# Editing a minibinder against cyclic pyranopterin monophosphate synthase

The target is a bacterial cyclic pyranopterin monophosphate synthase.

Target sequence: MSLTRKLHVISQELKAHREARRAAGCLEILILYVTTHCNLRCGHCFYADNLNDGTQDLPPDRVRTIFQTMPFIREEIAITGGEPFLHRKLPELVRHIHDSPSSRDIQINTNGWYVDRTVGYCRDMQGWNRKRISIQISLDGLEKTHDAIRGMPGSFQKAMATASELRKLAHYSEPGFFTPVFLMIVNRDNYQDIRPLSELIRKEFGICLGLELVRGTDFSAWGIPEDIQEKSYNPPEIPLPPEAAWDSIYAEVRAMNREMDYPFRLFLSKFREQFEMLRKKRSRVRCVAPDGITPVIYSNGDVAVCEFSRPFANLAGFEDNFMALWNSPQSLAQREKLRCCSCTHACFLVPSMRRNLRSNLRLLVDL

Starting binder: TEIGDDYAIVDFTFKGEPYRAFVDLTPFLDDEDDYGLSNEEFKELLKVVLSNEEKKLLFVVLAFIEQTGDFDILEELVE

Folding the sequences together gives this model.
Amino acid sequence: MSLTRKLHVISQELKAHREARRAAGCLEILILYVTTHCNLRCGHCFYADNLNDGTQDLPPDRVRTIFQTMPFIREEIAITGGEPFLHRKLPELVRHIHDSPSSRDIQINTNGWYVDRTVGYCRDMQGWNRKRISIQISLDGLEKTHDAIRGMPGSFQKAMATASELRKLAHYSEPGFFTPVFLMIVNRDNYQDIRPLSELIRKEFGICLGLELVRGTDFSAWGIPEDIQEKSYNPPEIPLPPEAAWDSIYAEVRAMNREMDYPFRLFLSKFREQFEMLRKKRSRVRCVAPDGITPVIYSNGDVAVCEFSRPFANLAGFEDNFMALWNSPQSLAQREKLRCCSCTHACFLVPSMRRNLRSNLRLLVDL
Amino acid sequence: TEIGDDYAIVDFTFKGEPYRAFVDLTPFLDDEDDYGLSNEEFKELLKVVLSNEEKKLLFVVLAFIEQTGDFDILEELVE
Repeated sequence: MSLTRKLHVISQELKAHREARRAAGCLEILILYVTTHCNLRCGHCFYADNLNDGTQDLPPDRVRTIFQTMPFIREEIAITGGEPFLHRKLPELVRHIHDSPSSRDIQINTNGWYVDRTVGYCRDMQGWNRKRISIQISLDGLEKTHDAIRGMPGSFQKAMATASELRKLAHYSEPGFFTPVFLMIVNRDNYQDIRPLSELIRKEFGICLGLELVRGTDFSAWGIPEDIQEKSYNPPEIPLPPEAAWDSIYAEVRAMNREMDYPFRLFLSKFREQFEMLRKKRSRVRCVAPDGITPVIYSNGDVAVCEFSRPFANLAGFEDNFMALWNSPQSLAQREKLRCCSCTHACFLVPSMRRNLRSNLRLLVDL
Repeated sequence: TEIGDDYAIVDFTFKGEPYRAFVDLTPFLDDEDDYGLSNEEFKELLKVVLSNEEKKLLFVVLAFIEQTGDFDILEELVE
């Protein structure tokens, strides 16, 4: 990496750091579970025990009400669940968020199985230009590996077909306002596919493959008091890559970062911090969840401070007034209990790293 | 090159010329975290950074931008 590029990375991260420290009254990320319905039962699924449990899908009108008091969200609203494209009113739900003042960015996480439905719903969205919309398609490896992890033959071909069709839609959208992207959940069974899958995605789509470590309550979070720890999630059937492989995974991500122009903080620096946390079973970066900037809303209206803590209240008890719930004594009490926790979850770790000046010094080690 | 209680003196070379920078470490030492890097661990990390000539320059630039908020220095450095 050239000196000029290294200076640019430092500048970007210092700018993000200063902006984050000055973002009073804002949230960082909202994770919104819109449904518990899912057509797959993936071996690495964090939410597996909650899938297909009969919970009603989050109604679009309820989302509209919740967002009437939602503060500004700096990074994104992540729409997830089981499979969001099984929510029959997903376009209406997303429209209410898109039309709200609460964010510039929406991400919809999908397994990509329902090609025609996904494309159809996204066709309704492609002309929308008040917020940027990313469709994040899960890819867990090359075809054989992906299909094995997903437990469904043809899953890779469906995901690739969905991505290809969404790229065509993106061609007719304003640049940057509708974007298909990819995420790999790195685990024991797929870590050897990181480079070949990344090369395929760059060749076929001209973009970087997003990378995240598999997470689970039992092995990727520490220091959460037992009385508020979320225990309804199964440990995933497919765990972390073996510890003996962690250094080689990091070395490969470091090589790819130099060759493929990957986002430095989101790929290289994050992975180093995650592996160090896993070895030491603690963070060297203060988590931002106690600051109350990372809410999670589940499809039944339950709200938590993060995905590793148990819901502390339901929006129905607050007439769906998000700020009334978020400022409640129950919210404040749960945040206080999380002061000393650590986790490898990137949605919380990356914002935490960006608010820590010492983490920016650590960045220099990686460059 | 010296690391003091709340400062560092960094001797580095840029485009063949020697420089000496005084860096106020106070922004890095006013850590509100009970569970993050200790000030001692931070200084050990800084020793690693300052053992590398290129990383010395990167650290000085980082500290300058943090102290001043002046991002325009990057245009001067790349020319």

All structures and binding outcomes here are computed predictions, not laboratory measurements.

## Trial 1: L58V

L58V shortens a leucine in the binder's third helix. The starting design, our current lead, has no reliable placement on the target, so the leucine's partners are unknown. Under this edit, the interface is predicted to become weaker.

The variant cannot be placed either. Valine's lower preference for helices may matter, and L58 stays.

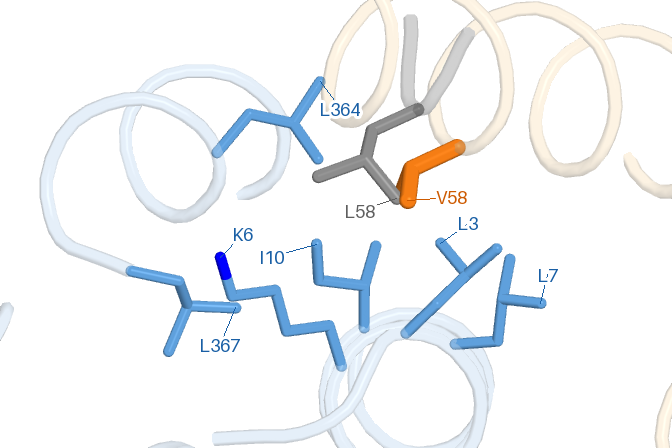
L58V, with the old side chain in gray, the new one in orange, and target residues including K6, L7 and I10 in blue. These views use one predicted model apiece and draw its polar contacts as dashes; the description keeps to bonds found in a majority of the models.

## Trial 2: E54I and L58N

In the same helix, E54I replaces a charge with a hydrophobic group, and L58N makes a hydrophobic position polar. For this mutant, predicted binding is diminished.

There is still no dependable pose to explain the result, though asparagine, like valine, suits helices less than leucine does. Both edits are dropped.

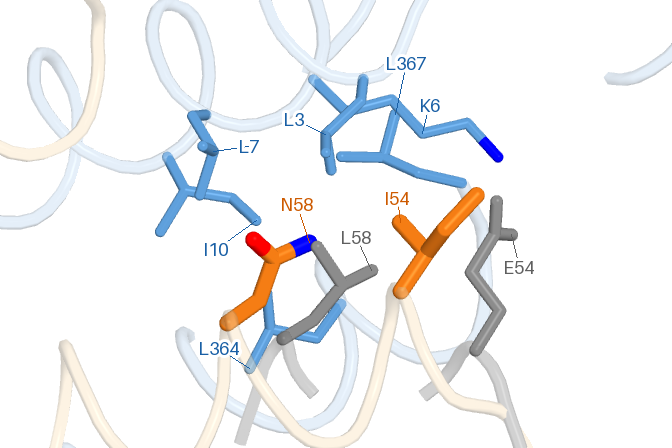
E54I and L58N, with target L3, K6, L7 and I10.

## Trial 3: D34Y and G36D

In a binder loop with no known partners, D34Y exchanges an acid for an aromatic ring, and G36D adds an acid nearby. When it comes to this pair, modelled binding gets better.

A credible pose emerges. Binder D36 forms a salt bridge with target R282 and rests against R284, while binder Y34 only grazes target R284, V285 and N356. An acid plausibly suits this arginine-rich loop, but neither edit is tested alone. Both enter the current lead.

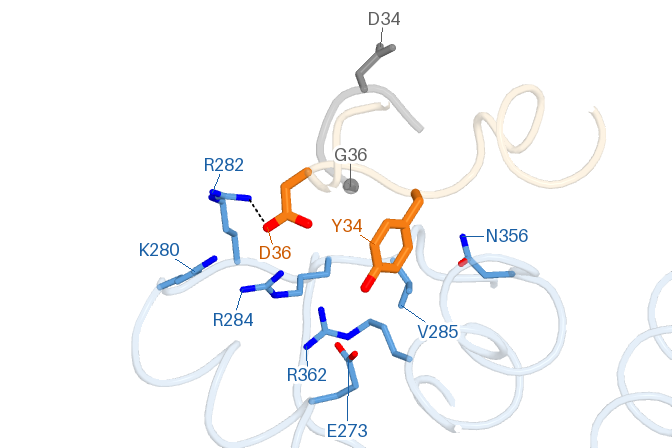
D34Y and G36D, with target R282, R284, V285 and N356.

## Trial 4: E66Y and E75F

Two binder glutamates become aromatic. E66, in helix 3, lies against target L357 and hydrogen-bonds through its backbone to target R18; E75, in helix 4, has no lasting contact. The computed call: far worse.

The binder loses its reliable placement, leaving no contacts to explain why. An exposed phenylalanine or the loss of negative charge near a basic surface could contribute. The current lead stands.

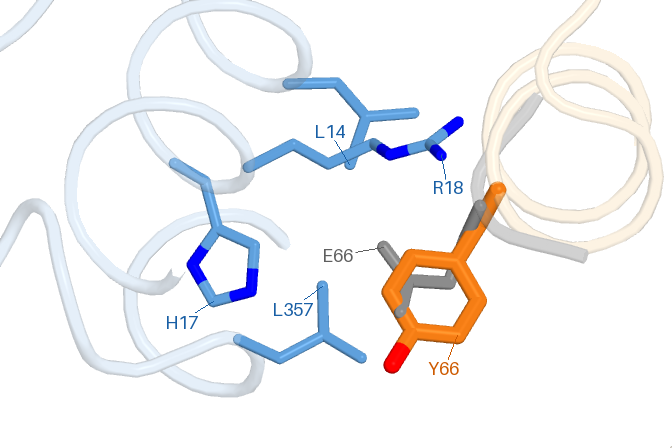
E66Y, with target L14, H17, R18 and L357.

## Trial 5: Y34E, L62T, F71Y and L74F

Y34E changes the lightly engaged loop tyrosine. The other edits alter hydrophobic contacts: binder L62 meets target I10, L14, N360 and L364; binder F71 meets target S11, L14, K15 and R18; and binder L74 meets target L7 and S11. With these edits introduced, predicted affinity falls sharply.

No trustworthy pose remains. A small, polar threonine in a largely hydrophobic site is one possible cause. The whole set is discarded.

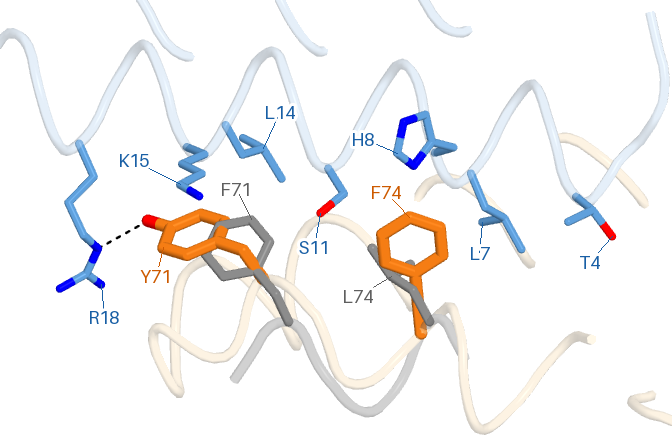
F71Y and L74F, with target L7, S11, L14, K15 and R18.

## Trial 6: F42L, I65M, E66Y and L74F

Binder F42, in helix 2, touches target R358 and L361. Binder I65 and E66 lean on target L14 and L357 respectively, and binder L74 on target L7 and S11. Introduced together, the four edits are a predicted improvement for binding, and all are kept.

L42 retains only target R358, the longer M65 adds target S11, and F74 keeps the leucine's partners. Y66 stays against target L357 without the bond to R18. Elsewhere, binder F28 gains target L361, and binder F71 trades packing against target S11 for a backbone hydrogen bond.

A better overall fit may explain the gain. E66Y and L74F each appear in an earlier losing set, so a failed combination need not condemn every member.

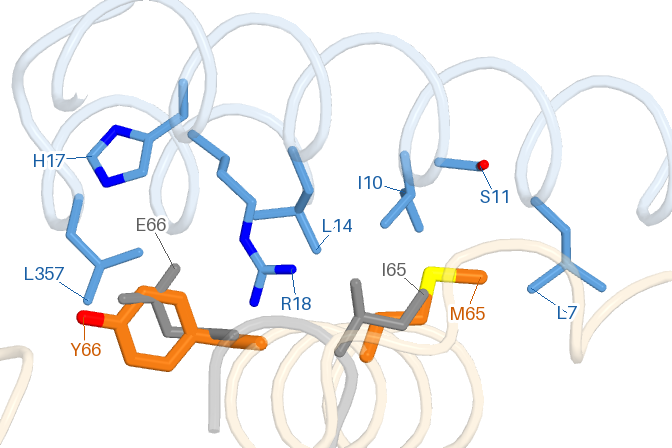
I65M and E66Y, with target S11, L14, R18 and L357.

## Trial 7: L45A and F59Y

L45A trims a helix 2 leucine that contacts target L361, R362 and V365. F59Y adds a hydroxyl to a helix 3 ring lying against target L361 and L364. Under these edits, the interface is expected to become much weaker.

The variant has no dependable pose. Lost packing, a buried hydroxyl or both could disrupt this hydrophobic patch. Neither edit is kept.

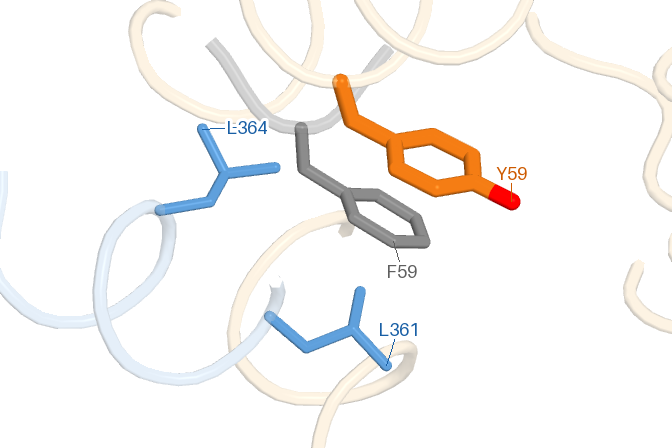
F59Y, with target L361 and L364.

## Trial 8: L62F

L62F enlarges the helix 3 residue that now touches target I10, L14 and L364. For this mutant, computed binding is enhanced.

F62 keeps those partners and adds target L357, N360 and L361. Because this edit stands alone, the gain belongs to it: the ring probably fills the space between two target helices more completely. It joins the current lead.

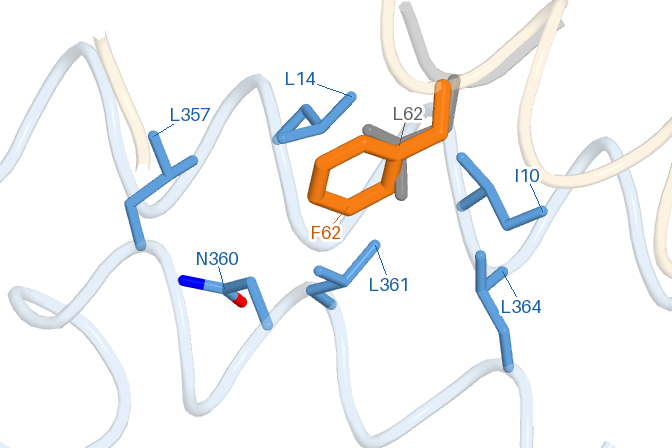
L62F, with target I10, L14, L357, N360, L361 and L364.

## Trial 9: D33M and F62T

F62T replaces that ring. D33M removes a binder loop acid that forms salt bridges with target R21 and R286, plus a backbone hydrogen bond with R286. When it comes to these edits, predicted binding gets far worse.

T62 reaches only target I10 and L14, and M33 just brushes target R286. New hydrogen bonds from binder D31 and G69 apparently cannot offset the lost packing and charge pairing. The current lead is unchanged.

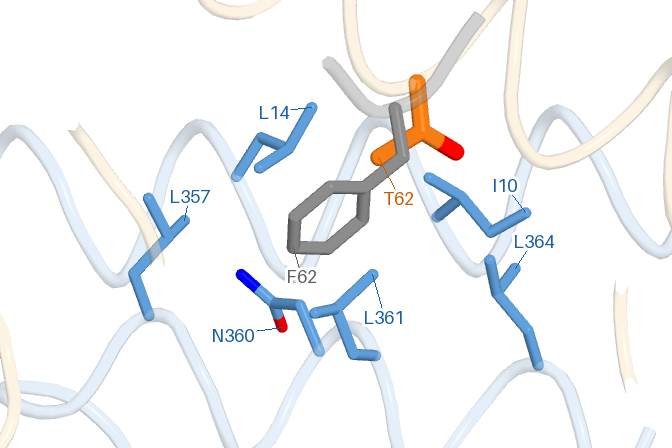
F62T, with target I10, L14, L357, N360, L361 and L364.

## Trial 10: L37D and E79R

L37D puts an acid in place of a loop leucine resting on target R358. E79R reverses the charge of the binder's last residue, which has no stable partner. The computed call: better.

D37 only skims target R282, and R79 remains unengaged. However, binder E41 gains a salt bridge with target R284, and binder Y34 takes over from Y35 against target V285. The benefit may therefore be indirect, through a shifted loop. Both edits carry forward.

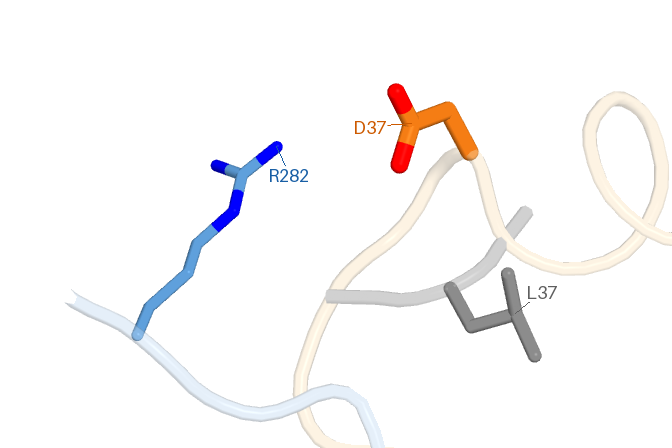
L37D, with target R282.

## Trial 11: Y34D and L58P

Binder Y34 now lies along target R284, V285 and R286 and hydrogen-bonds to the backbone of C287. Binder L58 sits against target K6, L7 and I10. With Y34D and L58P introduced, modelled affinity falls.

D34 makes no lasting contact, and P58 touches only target L3. Both positions lose packing, and proline may also distort helix 3. The pair is dropped.

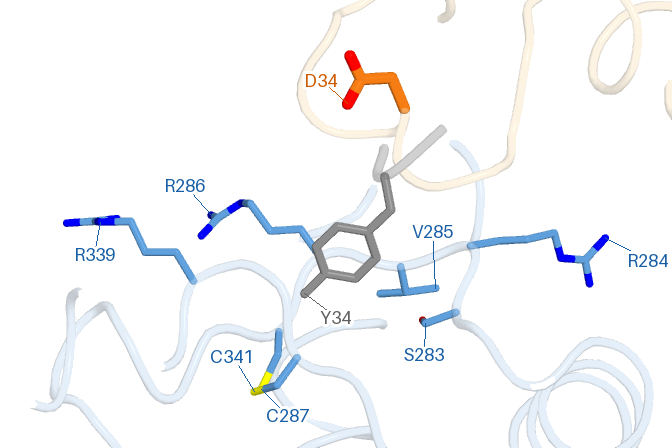
Y34D, with target R284, V285, R286 and C287.

## Trial 12: F28Y, E41D and V49L

Binder F28, in helix 1, contacts target L357 and L361, and its backbone hydrogen-bonds to R358. In binder helix 2, E41 pairs with target R284 and V49 touches target L364. Introduced into this binder, the three edits are a predicted improvement, giving a new current lead.

Y28 preserves the old contacts, D41 loses the salt bridge, and L49 adds target L361. Binder D33 and D36 gain salt bridges with target R362 and R358 respectively. Fuller packing and these new pairs may outweigh the losses, although no single edit can be credited.

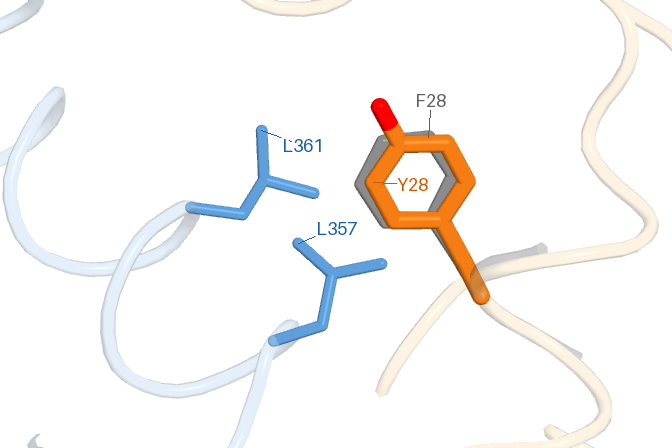
F28Y, with target L357 and L361.

## Trial 13: L42M, L46P, L57M and M65P

In binder helix 2, L42 contacts target R358 and L46 grazes target L361. In helix 3, L57 meets target L3, and M65 meets target I10, S11 and L14. Under these four edits, the interface is predicted to become far weaker.

The binder can no longer be placed reliably. Proline lacks the backbone hydrogen that helical bonding needs, so damage to both helices is a likely cause. None of the edits is kept.

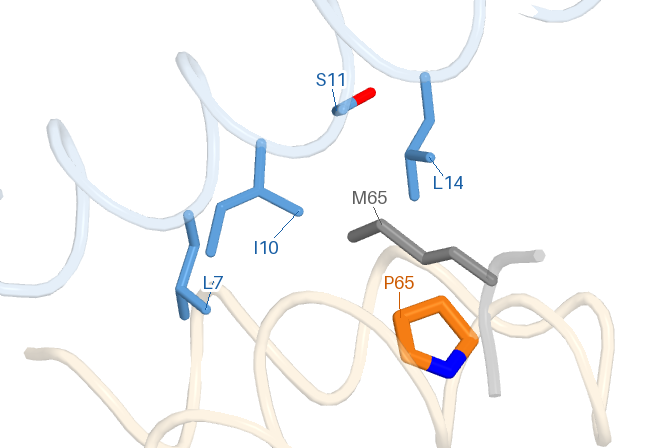
M65P, with target L7, I10, S11 and L14.

## The resulting design

The best design comes from trial 12 and is predicted to bind far better than the start, with a well-defined interface. It carries F28Y, D34Y, G36D, L37D, E41D, F42L, V49L, L62F, I65M, E66Y, L74F and E79R.

Final binder: TEIGDDYAIVDFTFKGEPYRAFVDLTPYLDDEDYYDDSNEDLKELLKVLLSNEEKKLLFVVFAFMYQTGDFDIFEELVR

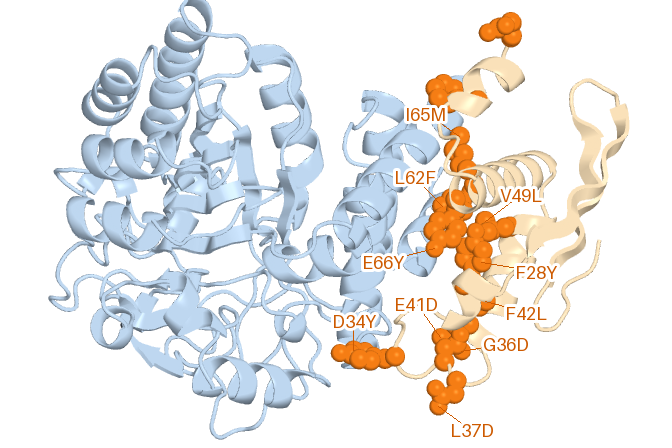
The final complex, with the target in pale blue, the binder in pale orange, and side chains that differ from the start as orange spheres.

## What this target wants

The predictions favor a broad hydrophobic face against two target helices. The clearest preference is for phenylalanine over leucine at binder position 62, spanning both. Around it, binder L58, M65, F71 and F74 cover the target helix bearing L7, I10 and L14. Binder Y28, L45, L49, F59 and Y66 cover the one bearing L357, L361 and L364.

Beside this face, the predictions favor an acidic loop, with binder E32, D33 and D36 pairing with target R21, R358 and R362. They also favor a tyrosine at binder position 34, lying along target R284 to R286.

They disfavor prolines in the binder's helices and smaller or more polar residues at positions 45, 58, 59 and 62, though most of that evidence comes from combined edits.